The target is L-rhamnose mutarotase: MQRMGMVIGVKPEMIAEYKRLHAAVWPEVLALISESNIRNYTIFLREPENLLFGYWEYHGSDFSADMAKIAASPKNQEWWSFTIPCQQPLESRKEGEWWAMMEETFHLD

The starting minibinder is: RPLTEEEEELIEKVIEVLGPFGFYPVHLNREEFVEYFNEHIEEGGEMDLYSLLKFILDEAEKQ

A model of the two together, with the target as the first chain:
């Protein structure tokens, strides 16, 4: 199992829309996430800095295959077409990142 | 080699869909995506979105 933490900005004018979308995430998207061995997927919002902190636990054995399954899904791509416009990538992100990946510095079971 | 219109569309789609994953730090420009695409095809890979995505993600993980 691998814990992953990630961070991205959210446009202030889109916070209400982002919350609305995530109050009723589409059932097919939810199923896809679960089928891709992702557990405890949680997104935190911090105002006034307008940051989203994502966390999930990956329990699969082939991360690239599970991520490719998500990325290749037309329903998921449609879902992203609504969420991406709300987000504001950080300037400090590595090249190729949308969400900036964070280093795990402490864990207690 | 020049890419067909279909190949260019597929590569652009791959670049588009990989952007939402913040852990996809394959610091690749478009030319590098094309190189992975050609390698995938030369290895007998299928020309579909899932297969290409998996190949690229697998190659990126090796780096």
């Amino acid at each position: 199992m691998q814990r992953m933490g990630m961070v991205i900005g959210v446009k202030p004018e889109m916070i209400a829309e982002y919350k609305r979308l995530h109050a009723a995430v589409w059932p097919e998207v939810l199923a896809l996430i679960s089928e891709s061995n992702i557990r405890n997927y949680t997104i935190f919002l911090r105002e006034p800095e307008n940051l989203l902190f994502g966390y999930w636990e990956y329990h699969g054995s082939d991360f690239s295959a599970d991520m490719a399954k998500i990325a290749a899904s037309p329903k998921n791509q449609e879902w992203w077409s609504f969420t991406i416009p709300c987000q504001q990538p950080l300037e400090s992100r590595k090249e190729g990142e949308w969400w900036a990946m964070m280093e795990e510095t402490f864990h207690l079971d | 080699r020049p890419l067909t219109e279909e190949e260019e569309e597929l590569i652009e789609k791959v670049i588009e869909v990989l952007g939402p994953f913040g852990f996809y730090p394959v610091h690749l420009n478009r030319e590098e995506f094309v190189e992975y695409f050609n390698e995938h095809i030369e290895e007998g890979g299928e020309m579909d979105l899932y297969s290409l995505l998996k190949f690229i993600l697998d190659e990126a993980e090796k780096q």

All structures and outcomes here are computed predictions, and none has been checked by experiment.

Does the design with P20Q, F21L, F23V and D58E improve on the starting binder? Yes, it is predicted to bind better, and it becomes the reference, the design on which changes are made and judged. In the binder's first helix, Q20 rests on target W80 and I84 as proline did, while L21 keeps target M67 and W80 but gives up I70 and A71. Loop residue V23 retains target W56 and M101 and trades M67 for M6. In the third helix, E58 stays near target D62, but binder K54 loses its salt bridge to that residue. Smaller hydrophobic side chains may fit better than the phenylalanines, though no change is isolated.

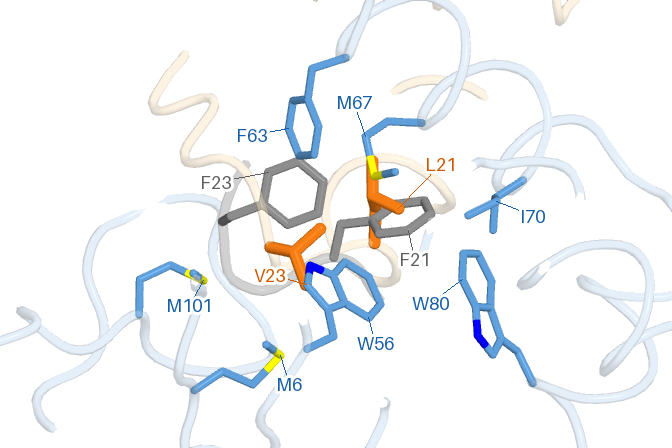
F23V and F21L, with old side chains gray, new ones orange, and target residues including W56, M67 and W80 blue. Throughout, dashed lines are the polar contacts of just the one model drawn; some don't hold up in repeat predictions, and the text doesn't count them.

If Q20P, V23F and L53A were made, would binding suffer? Yes, predicted binding suffers greatly. Two changes restore starting residues, while L53A shortens a third-helix leucine that covers target A68, A71 and A72. Alanine probably cannot reach across those small side chains, but the design has no reliable placement on the target to confirm this.

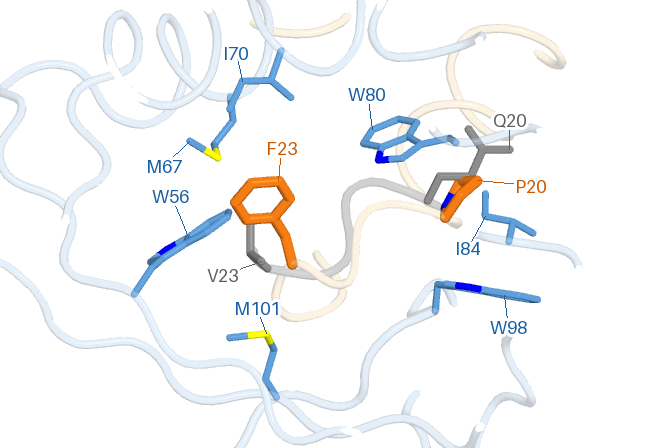
V23F and Q20P, overlaid on the reference pose, near target W56, W80 and I84.

Would K13E, Q20P, L21F and V23F hurt how this binder sticks? Yes, they are predicted to hurt badly. Besides reversing three earlier changes, this design replaces the first-helix lysine that hydrogen-bonds to target Q77. Glutamate cannot donate that bond, which may contribute, although the new contacts are uncertain.

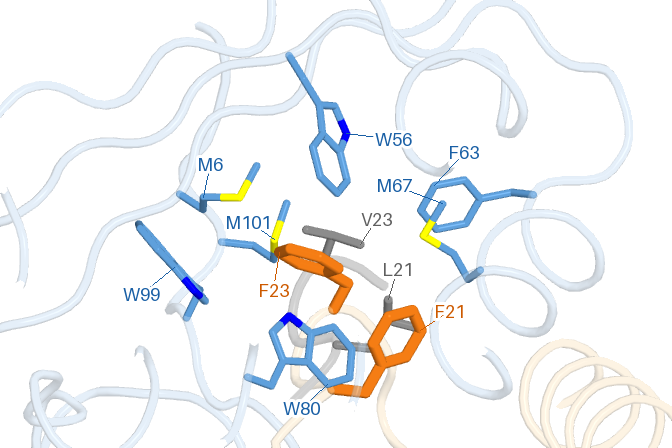
V23F and L21F near target W56, M67, W80 and M101.

Does L28Q represent an improvement in binding? No, it is a large predicted regression, with no dependable bound arrangement. Binder L28 sits in a loop and only grazes target E95, so its contacts do not explain the loss. The leucine may instead support the binder's own shape.

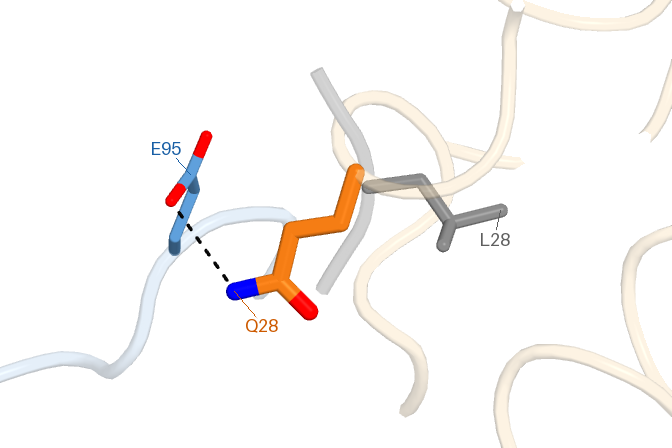
L28Q beside target E95.

If V17I were made, would binding suffer? Yes, binding is expected to weaken. Binder V17, in the first helix, nestles against target A71 and Q77. Where isoleucine would sit is unclear, but it is similarly hydrophobic and only one carbon larger, which suggests there is little spare room.

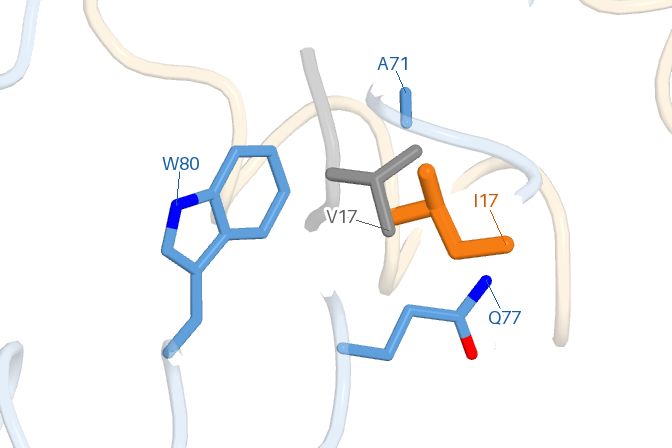
V17I near target A71, Q77 and W80.

Would V17W, Y24I, P25K and Y50V hurt the binder's grip? Yes, the predicted loss is large. In the reference, loop residue Y24 leans on target F63, P25 brushes target E97 and M101, and third-helix Y50 covers target A68, K69 and A72. Tryptophan could crowd position 17, but without a trustworthy complex the changes cannot be disentangled.

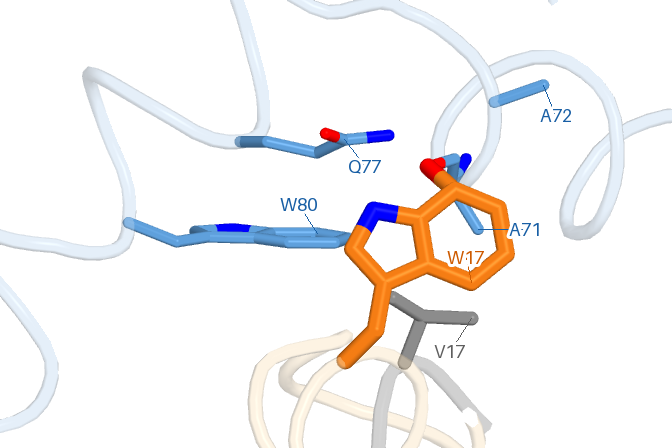
V17W near target A71, A72, Q77 and W80.

Is the design with L18A, Q20F, Y24L and L28Y an improvement? No, computed binding declines. It replaces the binder residues lying on target W80, I84 and F63, along with two leucines that scarcely reach target G96 and E95. The new arrangement is unresolved, so either the interface or the binder's fold could be responsible.

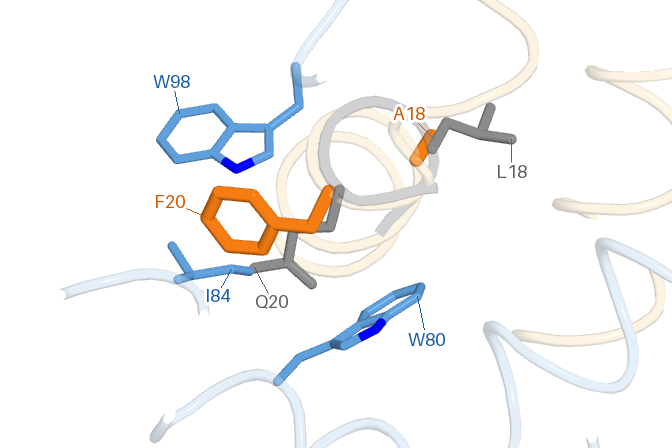
Q20F and L18A near target W80, I84 and W98.

If L57R were made, would binding suffer? Yes, severely, according to the prediction. Binder L57, in the third helix, lies against target S64, M67 and A68. No convincing complex emerges with arginine, whose long, charged side chain probably suits this largely nonpolar patch poorly.

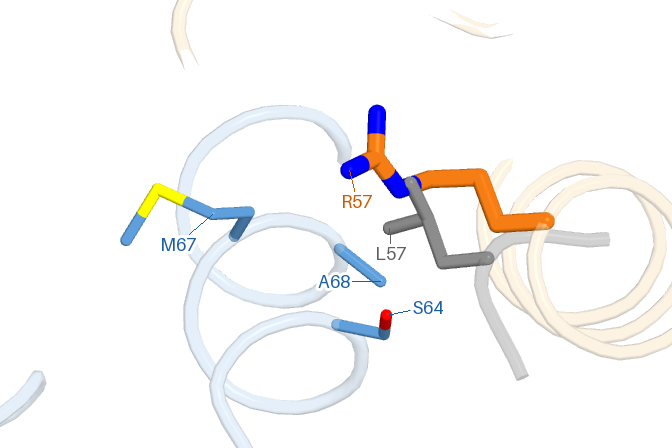
L57R near target S64, M67 and A68.

Would V17S, H27R, Y50I and E58Q hurt how the binder sticks? Yes, they are predicted to hurt considerably. Binder loop residue H27 touches target K94 and E97 and hydrogen-bonds to the backbone of E95. Disturbing it while shrinking positions 17 and 50 may outweigh any benefit from removing a negative charge near target D62, though the resulting contacts are unknown.

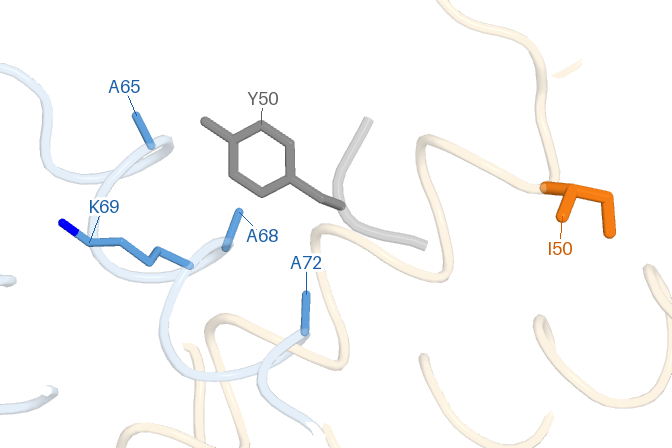
Y50I, overlaid on the reference pose, near target A68, K69 and A72.

Do Y24I, E58D and I61 in place of glutamate (E61I) improve binding? Yes, the predicted improvement is large, and this design becomes the reference. Binder I24 keeps the contact with target F63. D58 remains near the like charge of target D62 but adds a side-chain hydrogen bond to target S64, while I61, in the third helix, gives up its bond to S64 and only skims the surface. Binder K54 regains its salt bridge to target D62, and binder G22 forms a backbone hydrogen bond with target W98. The shorter aspartate may organize the polar contacts better, but the credit cannot be divided.

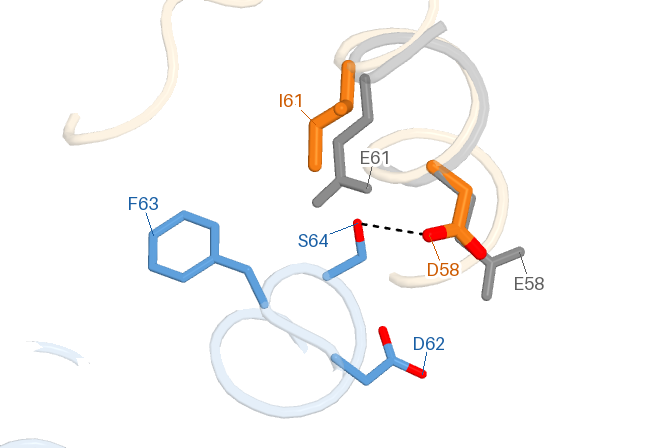
E58D and E61I near target D62, F63 and S64.

If L53R were made, would binding suffer? Yes, modelled binding falls sharply. Binder L53 covers target A68, A71 and A72, whose methyl groups offer a charge no partner. That mismatch probably explains why the arginine design finds no clear way to sit on the target.

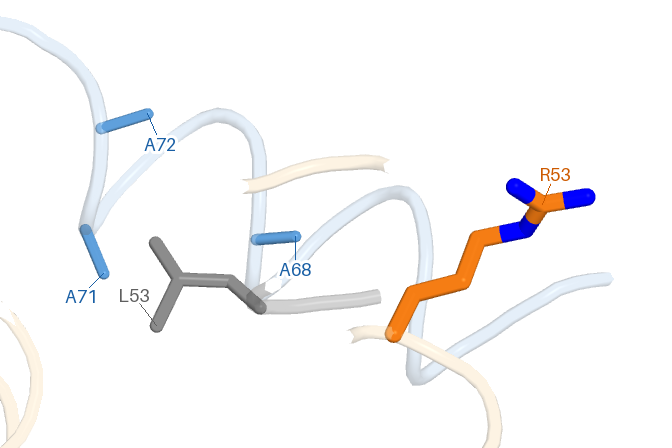
L53R, overlaid on the reference pose, near target A68, A71 and A72.

Would I24P hurt the binder's hold? No, it is actually predicted to help greatly, and this design becomes the reference. Proline still rests on target F63, and neighboring binder P25 gains contact with target G96, although binder G22 loses its backbone bond to target W98. Since tyrosine, isoleucine and proline all reach F63, the benefit may come from proline holding the loop in a suitable shape.

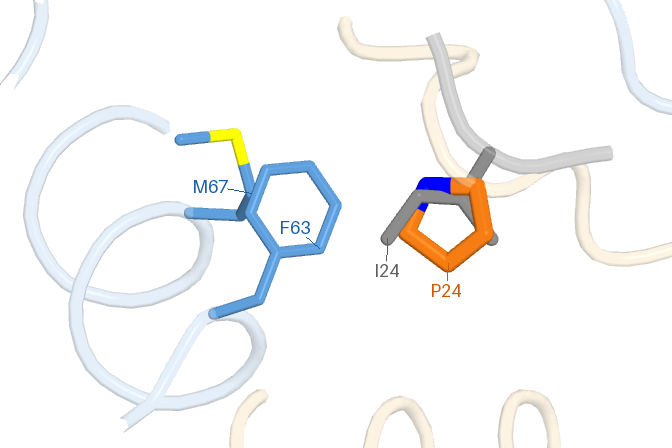
I24P near target F63 and M67.

Does the design with E12D, V17S, H27S and I61E represent an improvement? No, it is a large computed regression. Binder S17 hydrogen-bonds to target Q77 but loses valine's packing against A71 and Q77, and binder S27 hardly reaches target E95, where histidine rested. Position 12 has no steady target contact either way, and position 61 stays marginal. Lost packing at 17 and 27 is a plausible cause, though neither change is tested alone.

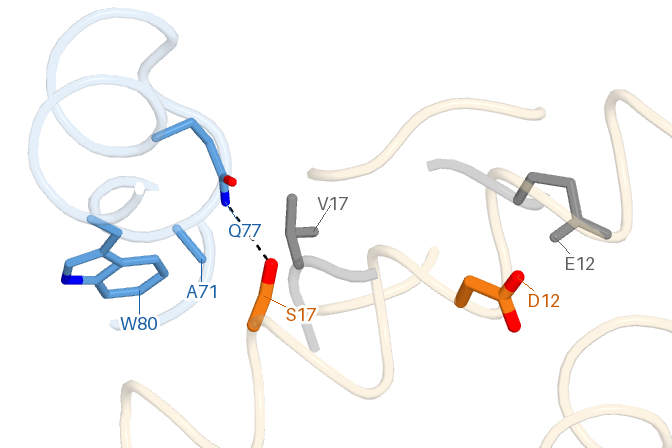
V17S and E12D, with target A71, Q77 and W80.

If Q20E were made, would binding suffer? Yes, it is predicted to suffer. Glutamate lies on target W80 and I84 just as glutamine does, so the contacts alone give no explanation. With shape nearly unchanged, the likely cost is placing a charge against nonpolar side chains.

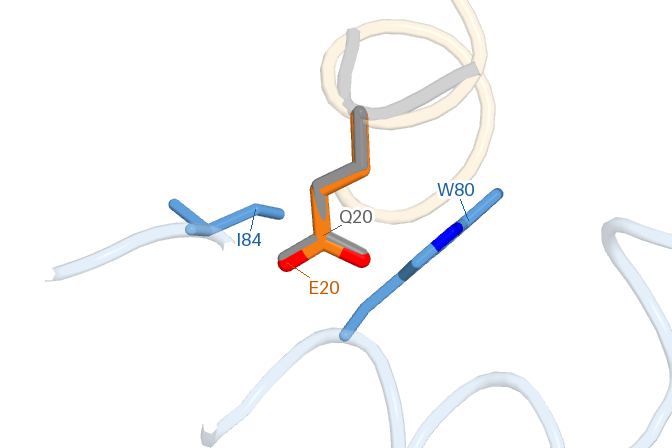
Q20E beside target W80 and I84.

Would L21M, H27D and Y50L hurt how this binder sticks? Yes, a steep drop is predicted. In the reference, L21 meets target M67, A71 and W80, H27 meets target E95, and Y50 meets target A68 and K69. Aspartate might be repelled by E95, and the other changes might loosen packing, but the complex is too uncertain to tell.

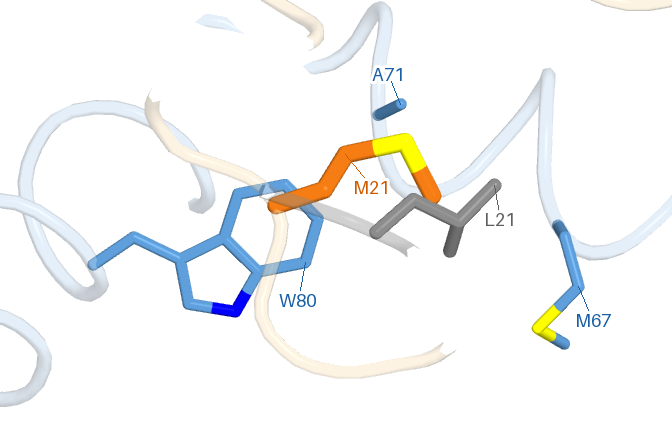
L21M near target M67, A71 and W80.

Is the design with G22K, Y50L, L57V and D58G an improvement? No, expected binding is far worse, and its placement is unsettled. Glycine cannot supply binder D58's side-chain bond to target S64 and tends to destabilize helices, while valine has less reach toward target M67 and A68. Either could matter, as could replacing the binder's loop glycine or Y50.

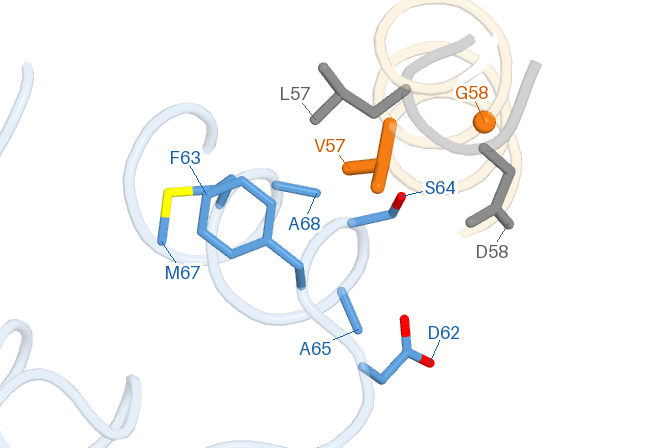
L57V and D58G, overlaid on the reference pose, near target D62, S64 and M67.

If G22H, L49R, L53M and K54L were made, would binding suffer? Yes, predicted binding suffers heavily. K54L removes the charge that pairs with target D62, L49R puts a charge where leucine meets target A72, and L53M alters the cover over the target's alanines. Histidine also adds bulk near target G96, E97 and W98. With no credible structure for the pair, each remains only a possible cause.

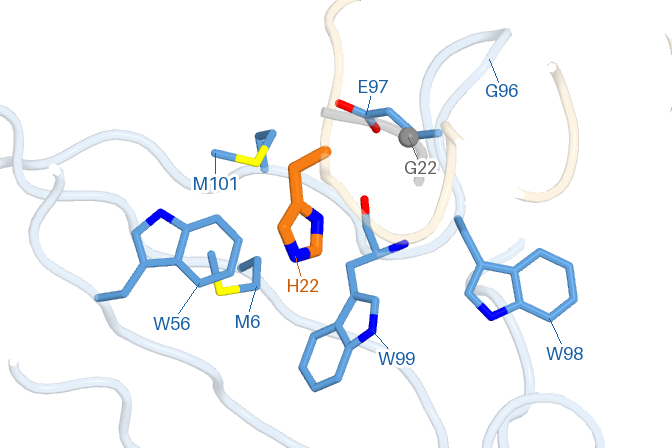
G22H near target G96, E97 and W98.

The best design overall carries P20Q, F21L, F23V, Y24P and E61I, with position 58 back to aspartate, and is predicted to bind far better than the start: RPLTEEEEELIEKVIEVLGQLGVPPVHLNREEFVEYFNEHIEEGGEMDLYSLLKFILDEAIKQ

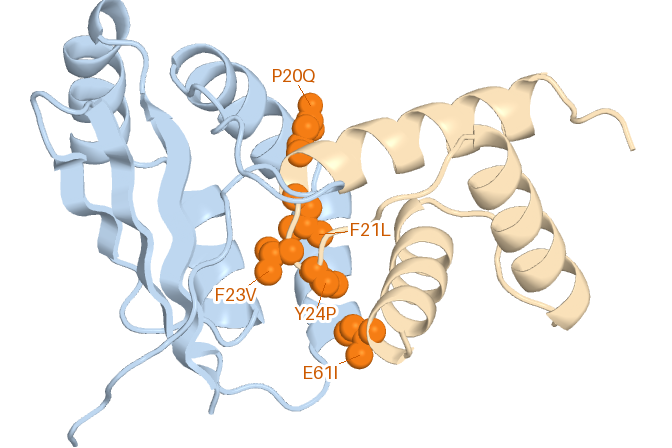
The final complex, with the target pale blue, the binder pale orange and side chains that differ from the start as orange spheres.

For this target, the predictions favor compact, uncharged side chains over the nonpolar surface. Binder L53 and L57 cover the target helix around M67, A68 and A71, and arginine is strongly disfavored at either position. Binder position 17 prefers valine to isoleucine, and position 20 prefers glutamine to glutamate against target W80 and I84. In the binder's loop, proline is favored at 24, against target F63, and leucine is worth keeping at 28.

Support for the other positions comes from contacts and combined changes, so it is less direct. It favors modest hydrophobic residues at binder 21 and 23, retention of H27, L49 and Y50, and polar contacts from binder K13, K54 and D58 to target Q77, D62 and S64, respectively. Above all, the predictions argue against charges on the nonpolar patches and extra bulk at position 17.